# Mutations in a minibinder against an Aeromonas adhesin head domain

The target was a putative auto-transporter adhesin head GIN domain-containing protein from Aeromonas.

Target sequence: MFSWLFDLPEQVLNGTSDANSPFVIDCKNDSVCKSLSLDLFSSIFVDAPVIYEHEFSSQHGGSSSIEITGPENAVKNLEISVNGGCLEIKTIAGMKLGAPITIKTIGASIKKVVSMNHSRIMVRDVFCHQFELHCNDHSSVSLSGVTSKFKHYLGDFSSMNIDNLRVVSA

Starting binder sequence: QSALEGYSAEELRKLAAPARGMMEAALEFGKRQGLTFEEFEEFVREFAEDMPPDERAMFQESWEEVKEELRAEQ

All structures and binding outcomes described here were predicted by computation, and none was measured in an experiment.

1. The binder mutation Asp50→Asn was predicted to weaken binding. In the parent sequence, Asp50 on helix 2 formed a salt bridge with target Lys111. Asparagine is similar in size but uncharged, so loss of that pairing was a likely cause, although the mutant could not be placed reliably on the target. The mutation was dropped.

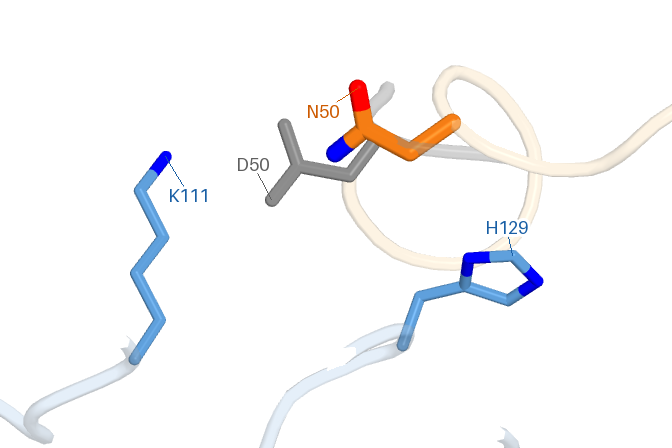
Asp50→Asn near target Lys111 and His129, with the old side chain in gray, the new one in orange and target residues in blue. These views use one predicted model apiece and draw its polar contacts as dashes; the text goes by what most predictions agree on, which may be fewer bonds.

2. Ala26→Val was predicted to weaken binding and was discarded. Ala26, on helix 1, had rested against target Phe127. The model gave no dependable binding arrangement for the mutant, but a branched side chain may have been too bulky for a space that suited a methyl group.

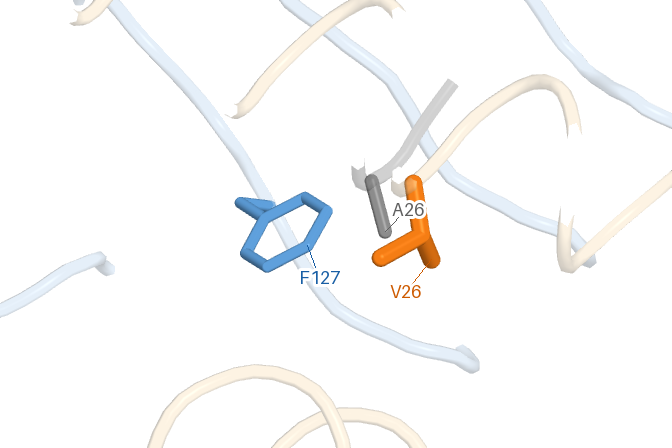
Ala26→Val beside target Phe127.

3. With Gly21→Gln, binding was predicted to strengthen, and this design became the parent sequence. Gly21, on helix 1, had only grazed target Arg166 and Val168, and the glutamine made just marginal contact with Val168. The contacts did not explain the gain; replacing a flexible glycine may have steadied the helix.

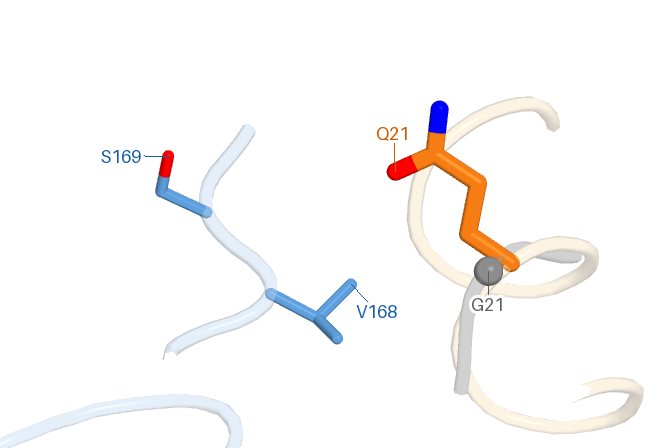
Gly21→Gln with target Val168 and Ser169.

4. Met22→His together with Met51→Gln was predicted to weaken binding greatly, and neither was kept. Met22 on helix 1 had packed against target Phe127, Val146, Thr147 and Val168, while Met51, in the loop after helix 2, lay against target His129. No reliable complex emerged. A polar ring seemed a poor substitute for methionine on such a largely nonpolar patch, but the two effects could not be separated.

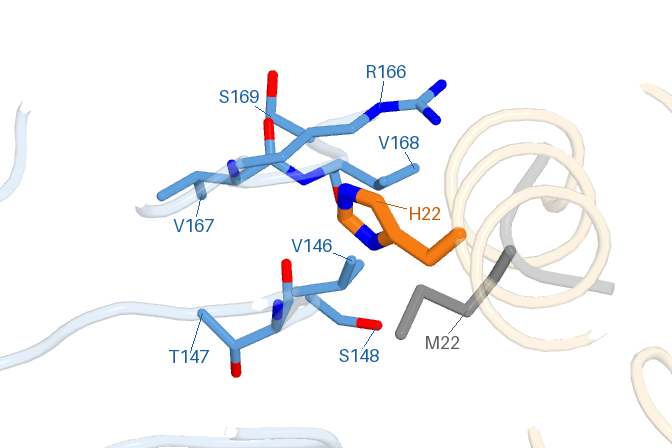
Met22→His overlaid on the parent pose, near target Val146, Thr147, Ser148 and Val168.

5. Leu35→Met was predicted to strengthen binding and was carried forward. From the loop after helix 1, leucine had contacted target Ser58, whereas the longer, more flexible methionine also reached target Phe56, a plausible source of the gain. Elsewhere, binder Gln21 settled against target Val168 and binder Ala25 against target Phe127, while binder Met22 lost contact with target Thr147.

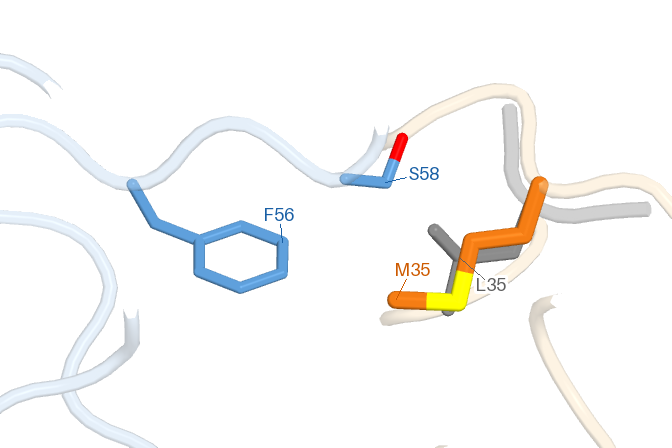
Leu35→Met beside target Phe56 and Ser58.

6. Predicted binding weakened with Ala25→Lys, so alanine was retained. This helix 1 alanine had packed against target Phe127. Lysine kept that contact and added target Val146, but it also brought a positive charge close to target Arg166. Repulsion probably outweighed the extra packing.

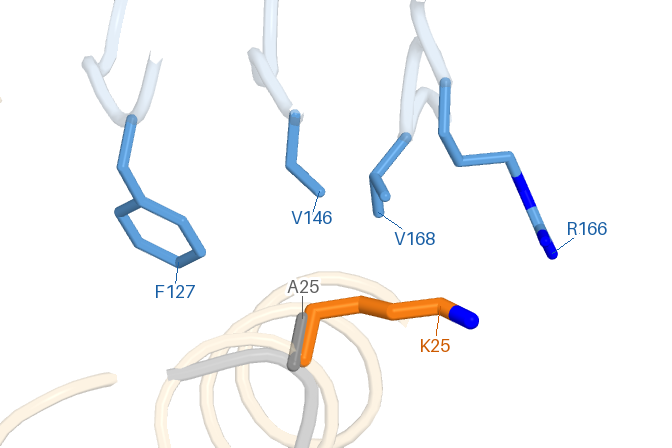
Ala25→Lys among target Phe127, Val146, Arg166 and Val168.

7. The pair Pro18→Val and Gln33→Lys, both on helix 1, was predicted to strengthen binding and entered the parent sequence. Pro18 had contacted target Ala170, and valine covered Ser169 as well. Lys33 preserved the glutamine's packing on target Phe56 and added packing and a salt bridge with target Asp125, its long chain and charged tip suiting these aromatic and acidic partners. Binder Lys14 also gained contact with target Ala170, and binder Met22 regained target Thr147. Either mutation could have produced the gain.

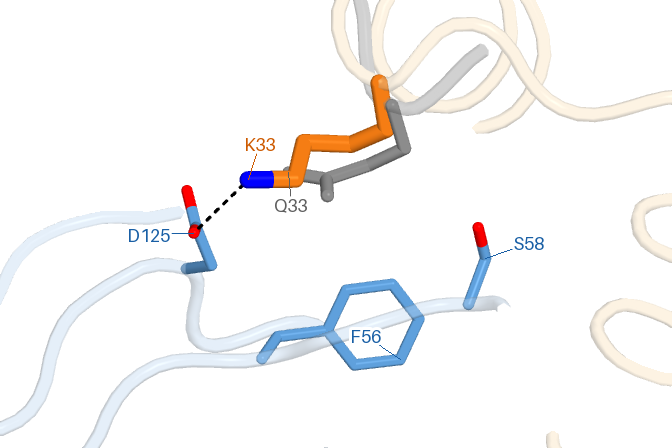
Gln33→Lys with target Phe56, Ser58 and Asp125.

8. Phe29→Leu, Phe47→Tyr and Met51→Ala were together predicted to strengthen binding, and all were kept. On helix 1, Leu29 retained the contacts with target Phe56 and Asp125 but lost Phe127. On helix 2, Tyr47 lay against target Phe127, Cys128 and His129, as phenylalanine had. Ala51 only brushed target His129, where methionine had packed, and binder Val18 gained target Val168. These contacts offered no clear reason for the improvement, though they suggested that large side chains were dispensable at positions 29 and 51.

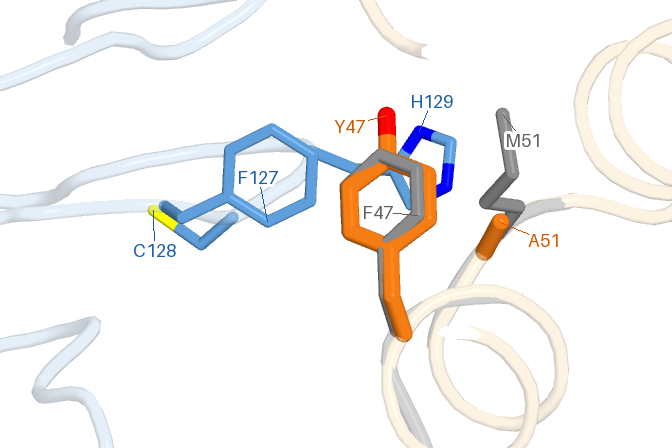
Phe47→Tyr and Met51→Ala alongside target Phe127, Cys128 and His129.

9. A design carrying Leu29→Arg, Phe43→Tyr and Tyr47→Asp was predicted to weaken binding sharply and was set aside. In the parent sequence, Leu29 had contacted target Phe56 and Asp125, Phe43 on helix 2 had contacted target Phe56 and Phe127, and Tyr47 had covered target Phe127 through His129. The mutant's position on the target was uncertain. Adding charges and a hydroxyl around the target's aromatic rings probably disrupted nonpolar packing, though no single mutation could be blamed.

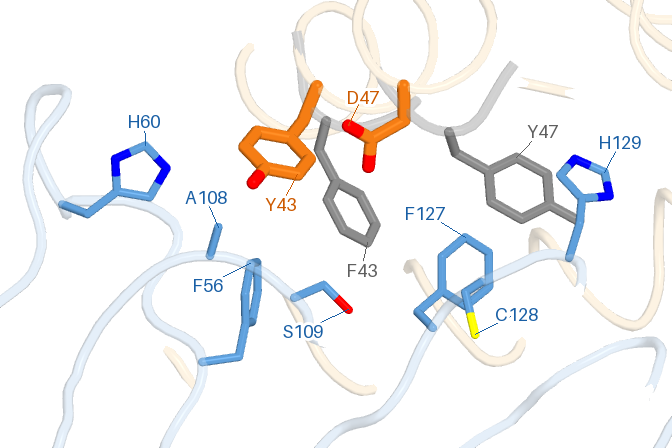
Tyr47→Asp and Phe43→Tyr overlaid on the parent pose, near target Phe56, Phe127, Cys128 and His129.

10. Lys14→His, Leu15→Ile and Glu24→Asp left predicted binding essentially unchanged, and the parent sequence was retained. Of these helix 1 positions, only 14 touched the target consistently, with histidine packing on target Ala170 as lysine had. The other two mutations were conservative and made no lasting contact. Binder Val18 lost target Ser169 at little apparent cost.

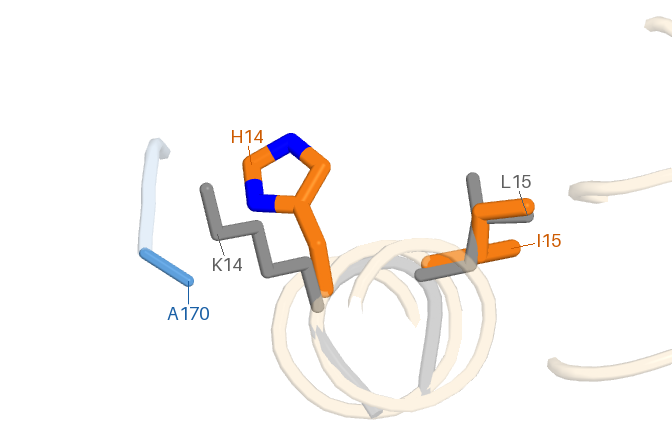
Lys14→His and Leu15→Ile, shown with target Ala170.

11. Combining Ala26→Ser, Tyr47→Lys and Ala51→Asp was predicted to weaken binding severely, and none was adopted. Ala26 and Tyr47 had both packed on target Phe127, with the tyrosine extending over Cys128 and His129, while Ala51 had lightly touched target His129. The model found no trustworthy complex. As in design 9, a charged residue had replaced the ring at position 47, which made that change a plausible but unproven cause.

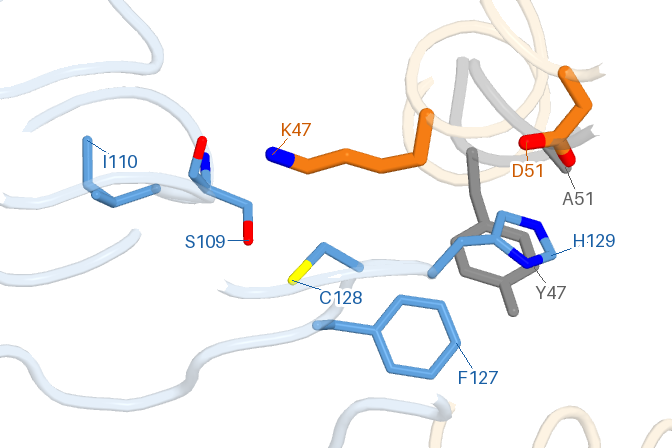
Tyr47→Lys and Ala51→Asp overlaid on the parent pose, near target Phe127, Cys128 and His129.

12. Arg32→Leu, Gly34→Glu and Phe43→Arg were jointly predicted to weaken binding greatly and were discarded. Leu32, on helix 1, lost the arginine's salt bridge with target Asp125, and Glu34, in the adjoining loop, lost the glycine's faint contact with target Gln59. Arg43 still packed on target Phe56 and Phe127 and added hydrogen bonds to Ser109 and the Asp125 backbone. Binder Glu39 gained packing and a hydrogen bond with target Ser58, but binder Leu29 and Lys33 both lost target Phe56. The new hydrogen bonds apparently could not offset these losses and the cost of a charge beside the aromatic rings.

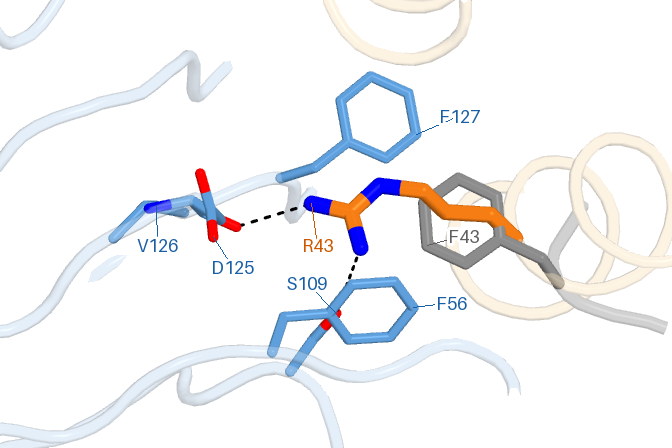
Phe43→Arg among target Phe56, Ser109, Asp125 and Phe127.

13. Lys14→His alone was predicted to leave binding about the same and was not kept. As in design 10, histidine took over the contact with target Ala170, and binder Val18 lost target Ser169. This peripheral contact therefore did not appear to need lysine specifically.

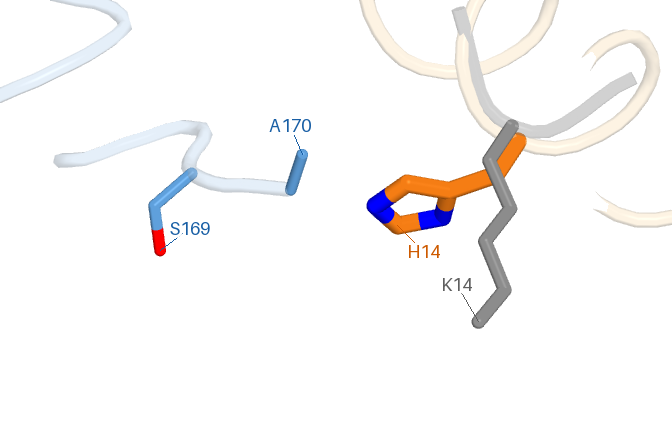
Lys14→His near target Ser169 and Ala170.

14. Binding was predicted to weaken markedly with Ala25→His, Ala26→Glu and Phe43→Tyr, leaving the parent sequence in place. Ala25 had packed on target Val146, Ala26 on target Phe127, and Phe43 on target Phe56 and Phe127. No binding mode could be assigned with confidence. Crowding and added polarity at the two alanines would be consistent with designs 2 and 6, but the tyrosine may also have contributed.

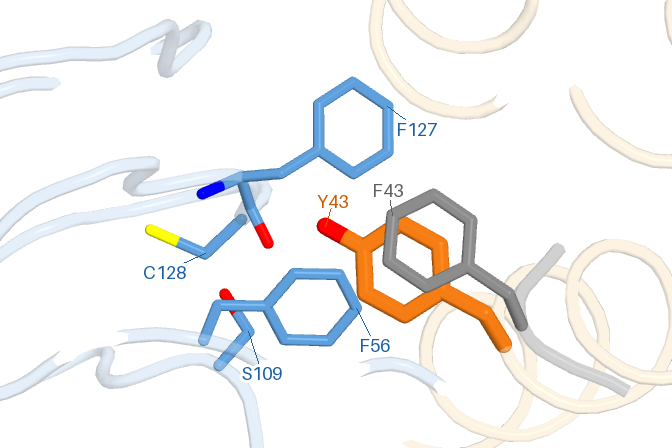
Phe43→Tyr overlaid on the parent pose, near target Phe56, Ser109, Phe127 and Cys128.

15. Leu27→Val, Phe43→Leu and Glu46→Asp were together predicted to strengthen binding, giving a new parent sequence. Positions 27 on helix 1 and 46 on helix 2 had no sustained target contact before or after. Leu43 kept target Phe127 but gave up Phe56. Meanwhile, binder Leu29 gained target Phe127, and binder Glu39 packed against and hydrogen-bonded to target Ser58. A smaller, still nonpolar residue at 43 may have let its neighbors fit more closely, although it was not tested alone.

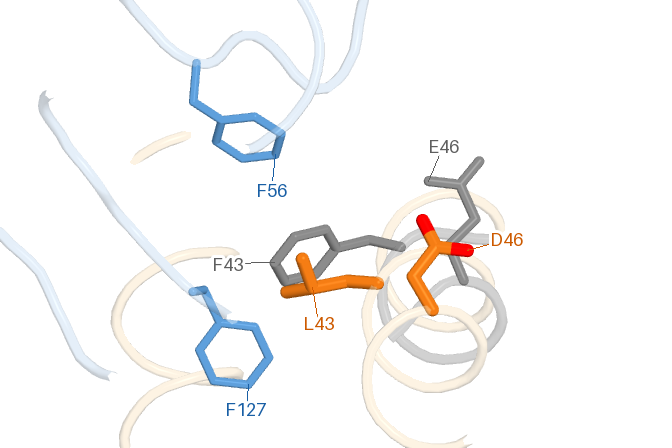
Phe43→Leu and Glu46→Asp, shown with target Phe56 and Phe127.

16. Leu29→Arg with Asp50→Glu was predicted to weaken binding greatly, and both were dropped. Arg29 kept the leucine's contacts with target Phe56, Asp125 and Phe127 and added hydrogen bonds to Ser109 and the Asp125 backbone. Glu50 lost the salt bridge with target Lys111, instead packing on target His129 and hydrogen-bonding to its backbone. Binder Glu39 also lost its hydrogen bond to target Ser58. Either a partly buried arginine or the missing salt bridge could explain the result, echoing designs 9 and 1, respectively.

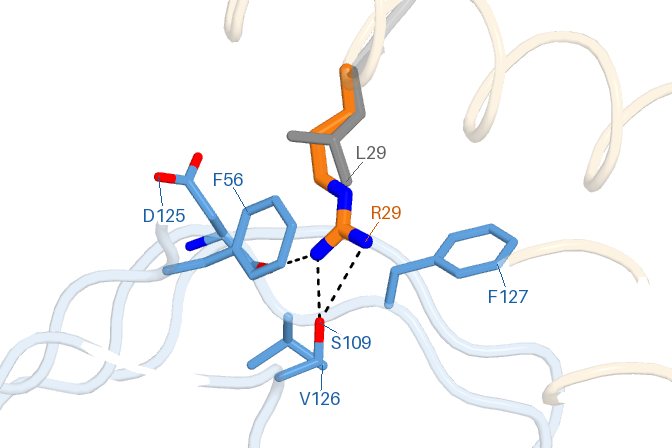
Leu29→Arg among target Phe56, Ser109, Asp125 and Phe127.

17. Ala51→Ser made no appreciable difference to predicted binding, and alanine was retained. Both residues packed on target His129, suggesting that this loop position could accommodate a small side chain with or without a hydroxyl.

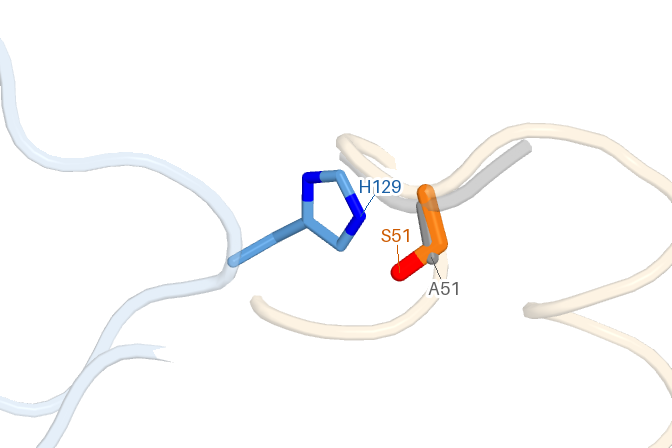
Ala51→Ser beside target His129.

Design 15 was the best overall, with a confidently modelled interface and far stronger predicted binding than the starting sequence. It carried Pro18→Val, Gly21→Gln, Leu27→Val, Phe29→Leu, Gln33→Lys, Leu35→Met, Phe43→Leu, Glu46→Asp, Phe47→Tyr and Met51→Ala.

Final binder sequence: QSALEGYSAEELRKLAAVARQMMEAAVELGKRKGMTFEEFEELVRDYAEDAPPDERAMFQESWEEVKEELRAEQ

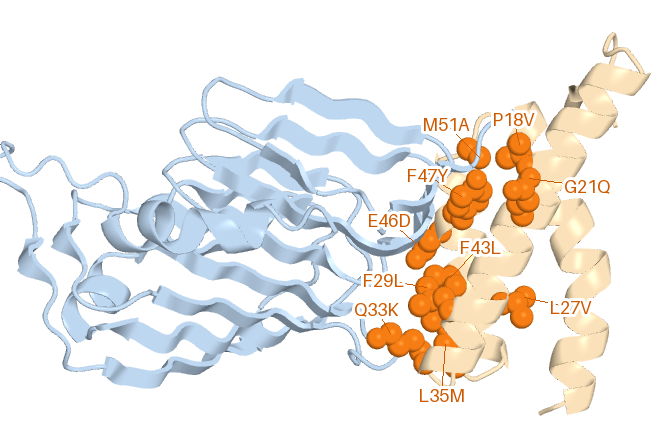
The final complex, with the target in pale blue, the binder in pale orange and side chains that differ from the start as orange spheres.

The predictions favored a mostly nonpolar binder surface centered on target Phe127 and extending to Phe56, Val146 and Val168. On the binder, this meant methionine at 22, small alanines at 25 and 26, leucines at 29 and 43, and an aromatic ring at 47, where tyrosine also hydrogen-bonded to target Ser148 in the final model. Binder Met35 reached target Phe56, and binder Val18 covered target Val168 through Ala170. Several of these preferences rested on combined mutations.

Around this core, the predictions favored complementary charges: binder Arg32 and Lys33 against target Asp125, and binder Asp50 against target Lys111. Glutamine was preferred to glycine at binder position 21 and finally hydrogen-bonded to target Arg166, while binder Glu39 bonded to target Ser58. Binder position 14 tolerated lysine or histidine, and position 51 alanine or serine. The predictions disfavored added bulk at binder position 26, a positive charge near target Arg166, loss of the salt bridges, and designs with charged residues at binder positions 29, 43 or 47, even when these formed new hydrogen bonds.